Substitutions in a minibinder against GTP-dependent dephospho-CoA kinase

The target was GTP-dependent dephospho-CoA kinase, or possibly one domain of it, from an unclassified Candidatus Hadarchaeia organism.

Target sequence: MLELPEEVRPLLKRPLGQLFPNVAAAIERLRQLHPSRLIAVGDVVTADLLEAGLRPDVAVVDMKVMRLPVDEKTKRAVEAFEATVVRVKNQAGSITPELREALEAAKPPLKIVVEGEEDLATLPAVLSAPLGSAVVYGQPGEGLVLVEVTEPKRREFEMLLKQFKTSR

Starting binder sequence: QEEDEDEDKEDILRSIIMMIQELIEDLARFFKNGGKMNEEDIRRALRSIESQAAFIIFLLRKLLNQ

All structures and binding effects below were computed, and none is an experimental finding.

1. The R44A change was predicted to be neutral for binding. Arg44, in the binder's second helix, had lain against target Leu19, Phe20 and Pro21. Alanine lost Phe20 but kept the other two. Binder Glu40 reached Pro21, perhaps compensating, while binder Ala54 lost touch with target Arg14. The starting design remained the parent.

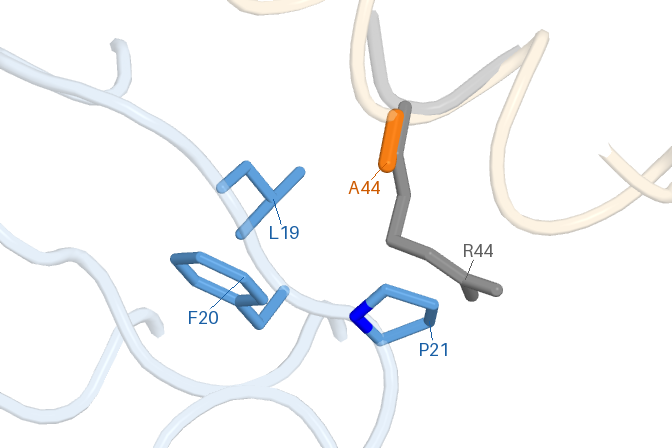
R44A beside target Leu19, Phe20 and Pro21, with the old side chain gray, the new one orange and target residues blue. Dashes in these pictures mark polar contacts in a single prediction; only those that persist from model to model count as bonds in the text.

2. Variant S48N with L59D came out as a likely much looser binder than the parent. It had no reliable modelled placement. In the parent's second helix, Ser48 hydrogen-bonded to the backbone of target Gly17 and Leu19, and Leu59 rested on target Met159. Asparagine may have crowded the backbone, or aspartate may have put a charge against a nonpolar surface.

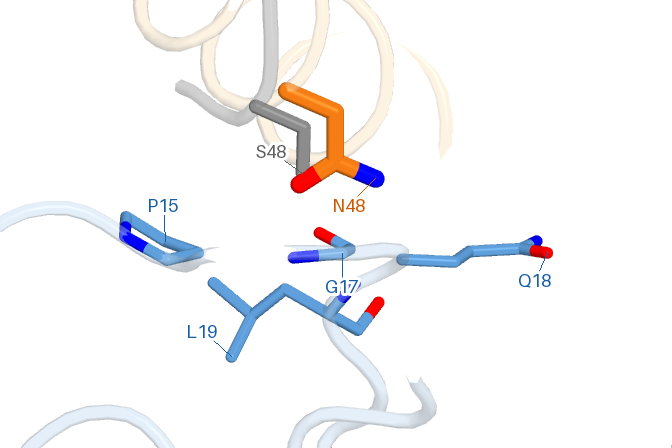
S48N with target Pro15, Gly17, Gln18 and Leu19.

3. Under R44A with R61K, predicted binding was preserved. Ala44 again retained target Leu19 and Pro21, and binder Glu40 again met Pro21. Neither arginine nor lysine at binder position 61 touched the target consistently, which fitted the lack of effect. The parent was unchanged.

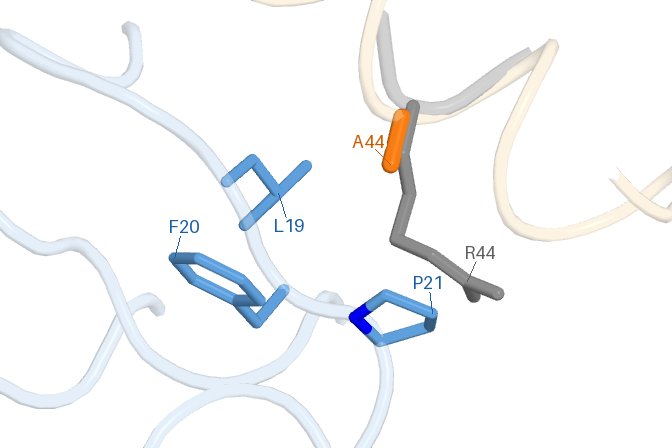
R44A with target Leu19, Phe20 and Pro21.

4. For R44H with S51E, the predicted call was sharply reduced binding. No dependable complex emerged. Binder Ser51 had sat against the target loop at Arg14 and Pro15, hydrogen-bonding to the Pro15 backbone. Glutamate is longer and cannot ordinarily donate that bond, a plausible cause, although histidine in place of Arg44 may also have contributed.

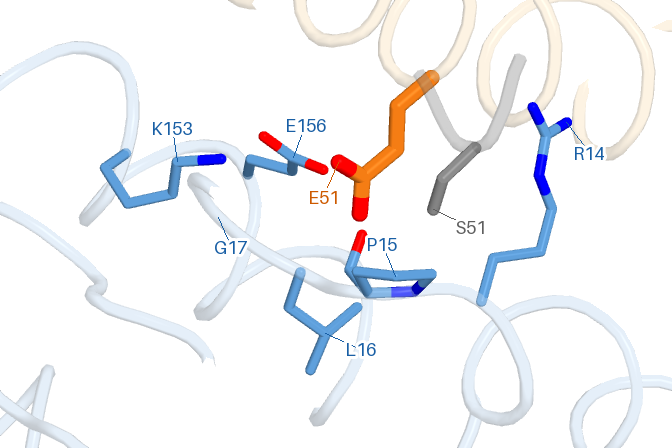
S51E with target Arg14, Pro15, Leu16, Gly17, Lys153 and Glu156.

5. The M18K and R44K variant, set against the parent, was a far weaker binder in the model. Its position on the target was uncertain. Met18, in the binder's first helix, had packed against target Pro152 and Arg155, so lysine there might have been repelled by the arginine. Lys44 kept its predecessor's charge, but its share of the loss was unknown.

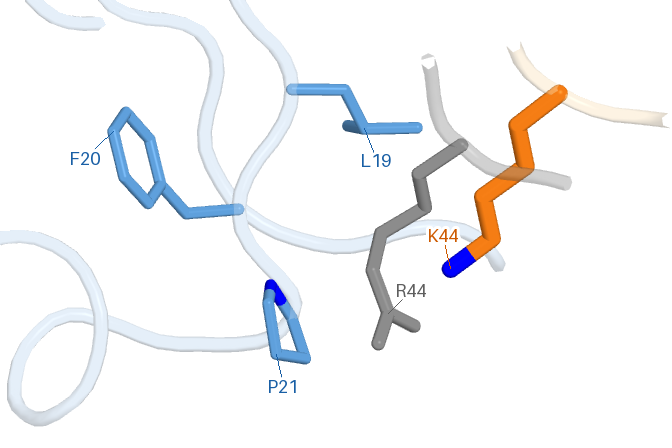
R44K with target Leu19, Phe20 and Pro21.

6. Per the model, R44F probably lowered affinity for the target. Phenylalanine touched target Leu19, Phe20 and Pro21 just as arginine had, so the contacts did not explain the decline. An aromatic ring brought no advantage despite these nonpolar neighbors.

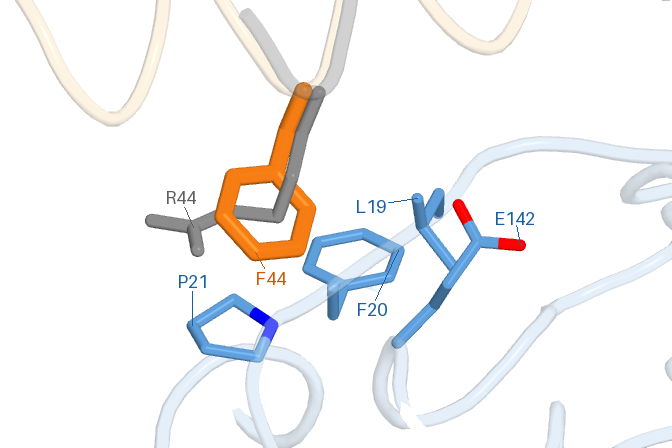
R44F with target Leu19, Phe20, Pro21 and Glu142.

7. The R44Q change was predicted to hurt binding badly. Glutamine touched target Leu19 and hydrogen-bonded to its backbone, but gave up Phe20 and Pro21. Binder Arg47 moved away from target Arg14 and Leu19, and binder Ser51 stopped packing against Pro15. Since alanine had been tolerated, the cause seemed to be this wider loosening more than the absence of arginine.

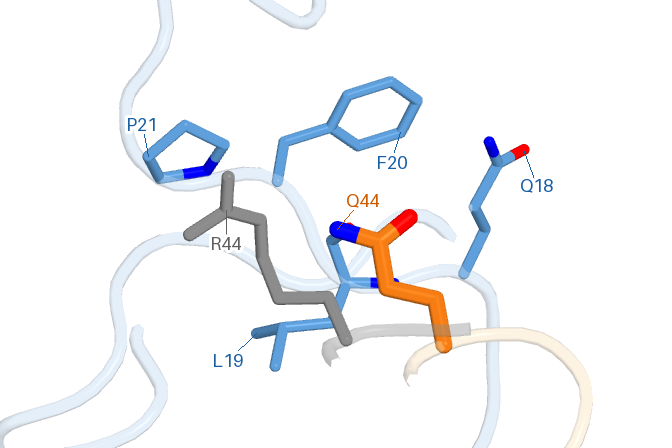
R44Q with target Gln18, Leu19, Phe20 and Pro21.

8. Variant D11E with Q66M came out as a likely tighter binder than the parent. Asp11, in the binder's first helix, had formed a salt bridge with target Lys162. Glutamate kept it, and its longer chain also packed against Met159 and Lys162. The binder's terminal residue 66 made no lasting contact before or after. The contacts pointed to Glu11, but neither substitution was tested alone. This variant became the parent.

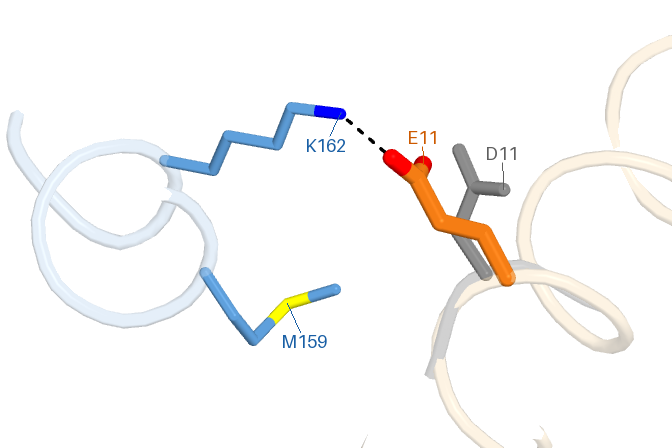
D11E with target Met159 and Lys162.

9. Under R44A with Q52K, predicted binding was severely impaired. The model could not place the binder with confidence. Gln52, in the binder's second helix, had no regular target partner, so its contacts offered no explanation. Because R44A had been tolerated in the earlier parent, suspicion fell on Lys52 or the combination.

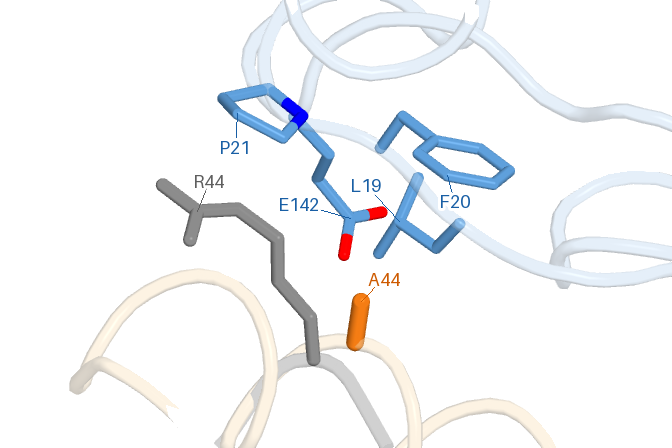
R44A, with the variant laid onto the earlier design's pose, beside target Leu19, Phe20, Pro21 and Glu142.

10. For S48T, the predicted call was little change in binding. Threonine kept serine's hydrogen bond to the backbone of target Gly17 but lost the one to Leu19. A small hydroxyl side chain reaching Gly17 appeared to be sufficient. Ser48 was retained.

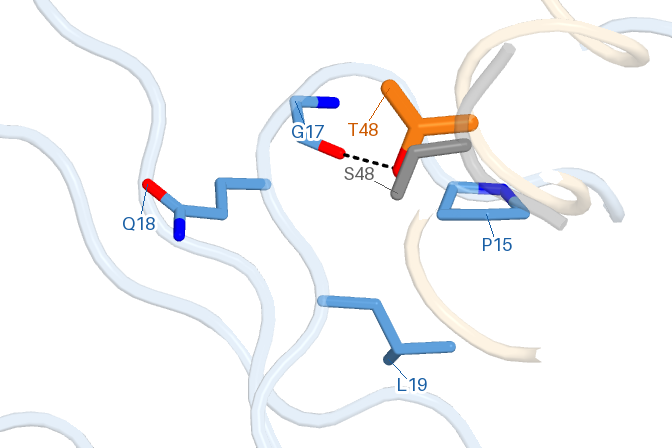
S48T with target Pro15, Gly17, Gln18 and Leu19.

11. The A54I and F55M variant was modelled as a weaker binder than the parent. In the second helix, Ile54 leaned on target Arg14 as alanine had. Met55 kept phenylalanine's partners, target Leu11, Glu156, Met159 and Leu160, and added Arg14. Among other shifts, binder Glu11 lost its packing against Lys162, binder Met18 traded Glu156 for Glu151, and binder Glu22 approached the like-charged Glu156. A flexible chain may have filled the ring's place less well, though Ile54 could not be excluded.

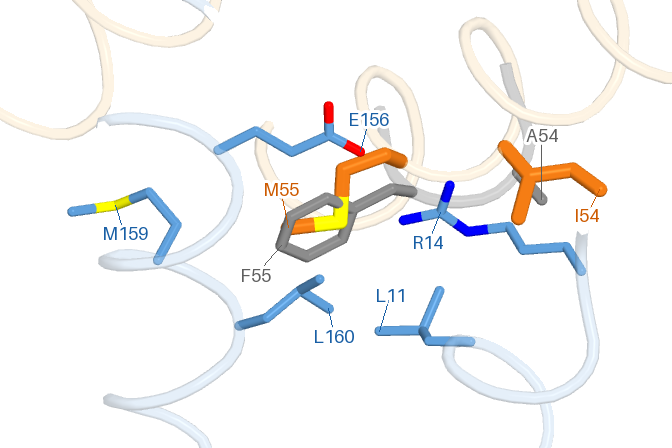
F55M and A54I with target Leu11, Arg14, Glu156, Met159 and Leu160.

12. Per the model, S15V probably boosted affinity for the target. Serine and valine at this first-helix position both touched target Met159. The partner was the same, but a branched nonpolar side chain presumably covered the methionine better than a hydroxyl did, and valine also suits a helix about as well as serine. This variant became the parent, carrying Glu11, Val15 and Met66.

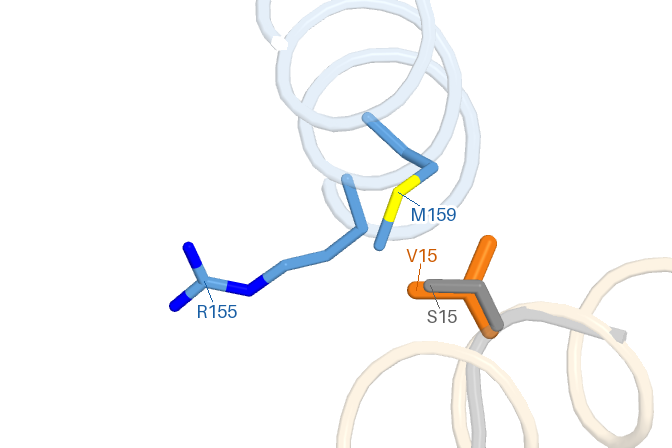
S15V with target Arg155 and Met159.

13. The D26F and A54E changes together were predicted to hurt binding. Binder Asp26 had made no consistent contact, whereas phenylalanine reached target Gln18. Glu54 added a salt bridge to alanine's packing against target Arg14. However, binder Met18 lost target Glu156 and binder Phe58 lost target Glu7. The new interactions may have come at the expense of the existing fit, and neither substitution could be singled out.

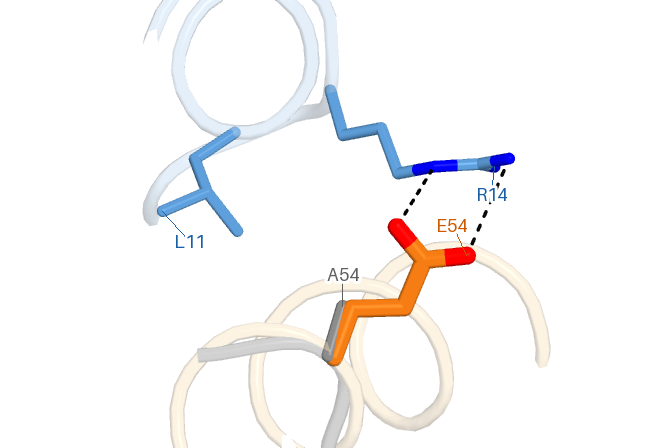
A54E with target Leu11 and Arg14.

14. Variant R29E with S48T came out as likely on par with the parent. Binder position 29 stayed clear of the target with either charge. Thr48 again hydrogen-bonded to target Gly17 without the Leu19 bond, and this time also packed against Gly17, while binder Arg47 slipped off Leu19. Neither substitution was carried forward.

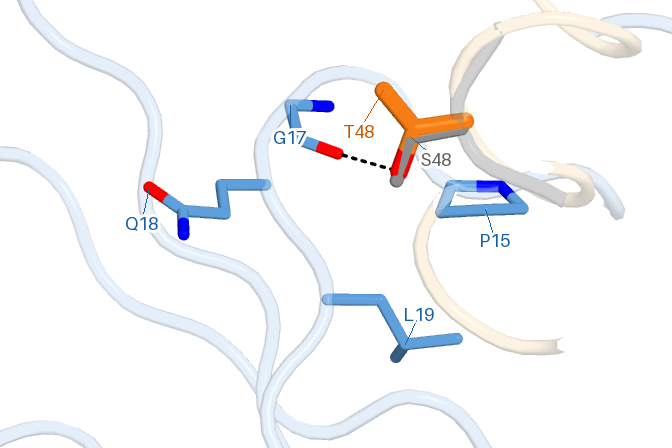
S48T with target Pro15, Gly17, Gln18 and Leu19.

15. Under A54K with K62E, predicted binding was heavily impaired. Lys54 lost alanine's contact with target Arg14, possibly through charge repulsion, and the salt bridge from binder Glu50 to Arg14 disappeared, although binder Ser51 gained hydrogen bonds to that arginine. Binder Lys62 had packed against and hydrogen-bonded to target Gln163, which glutamate only grazed. Either disruption could have driven the loss.

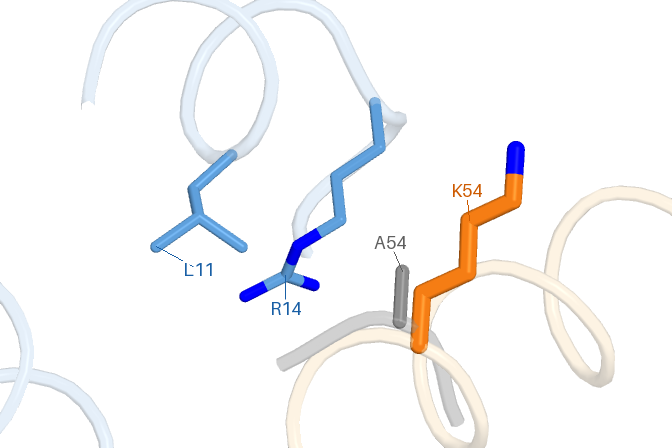
A54K with target Leu11 and Arg14.

16. For F55M alone, the predicted call was reduced binding. Methionine held target Leu11 and Leu160 but lost phenylalanine's contacts with Glu156 and Met159. As in variant 11, binder Met18 left target Glu156 and binder Glu22 drew near it. Both results suggested that the broad, rigid ring helped seat the binder against the target's helices.

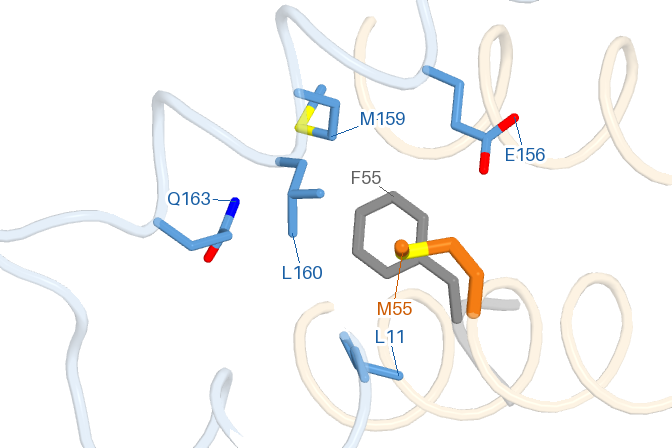
F55M with target Leu11, Glu156, Met159, Leu160 and Gln163.

17. The R47Q variant, set against the parent, was a roughly equivalent binder in the model. Arg47, in the second helix, had packed against target Pro15 and Leu19 and formed a salt bridge with Glu142, but also lay near the like-charged Arg14. Glutamine only brushed Pro15, Leu19 and Glu142. Relief of the repulsion may have offset the lost attraction. Arg47 was retained.

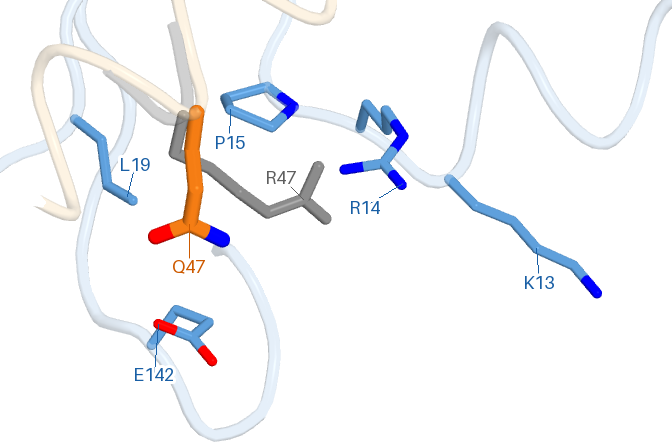
R47Q with target Lys13, Arg14, Pro15, Leu19 and Glu142.

The best design was variant 12, carrying D11E, S15V and Q66M. It had a confidently modelled interface and was predicted to bind far better than the starting design.

Final binder sequence: QEEDEDEDKEEILRVIIMMIQELIEDLARFFKNGGKMNEEDIRRALRSIESQAAFIIFLLRKLLNM

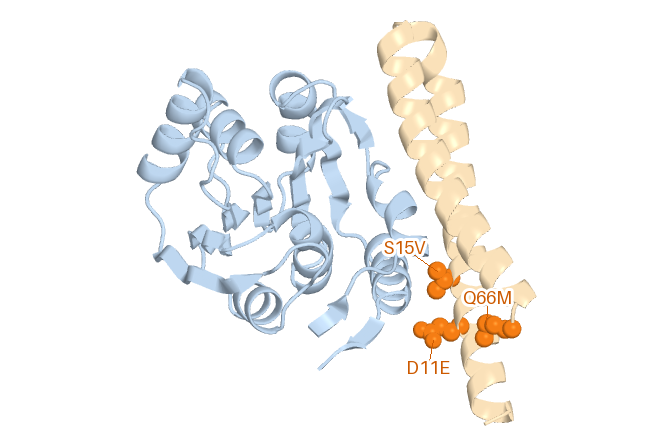
The final complex, with the target pale blue, the binder pale orange and side chains that differ from the start as orange spheres.

The predictions favored nonpolar coverage of target Met159 and its helical surroundings. Binder Ile12, Val15, Phe55 and Leu59 supplied it, with valine preferred to serine at 15 and phenylalanine to methionine at 55. Binder Met18, Met19 and Phe58 extended the packing. At the edges, the favored design paired binder Glu11 with target Lys162, Glu50 with Arg14, and Lys62 with Gln163.

Along the target's loop and strand from Arg14 to Pro21, the predictions favored small binder residues: serine or threonine at 48, serine at 51 and alanine at 54. Larger replacements at 51 and 54, and asparagine at 48, all fared worse, though always alongside another substitution. Binder position 44 accepted arginine or alanine, while phenylalanine and especially glutamine were disfavored, and the Arg47 salt bridge appeared dispensable. Paired results also cautioned against lysine at binder positions 18 and 52 and acidic residues at 59 and 62. A new hydrogen bond or salt bridge did not ensure better predicted binding when packing was lost elsewhere.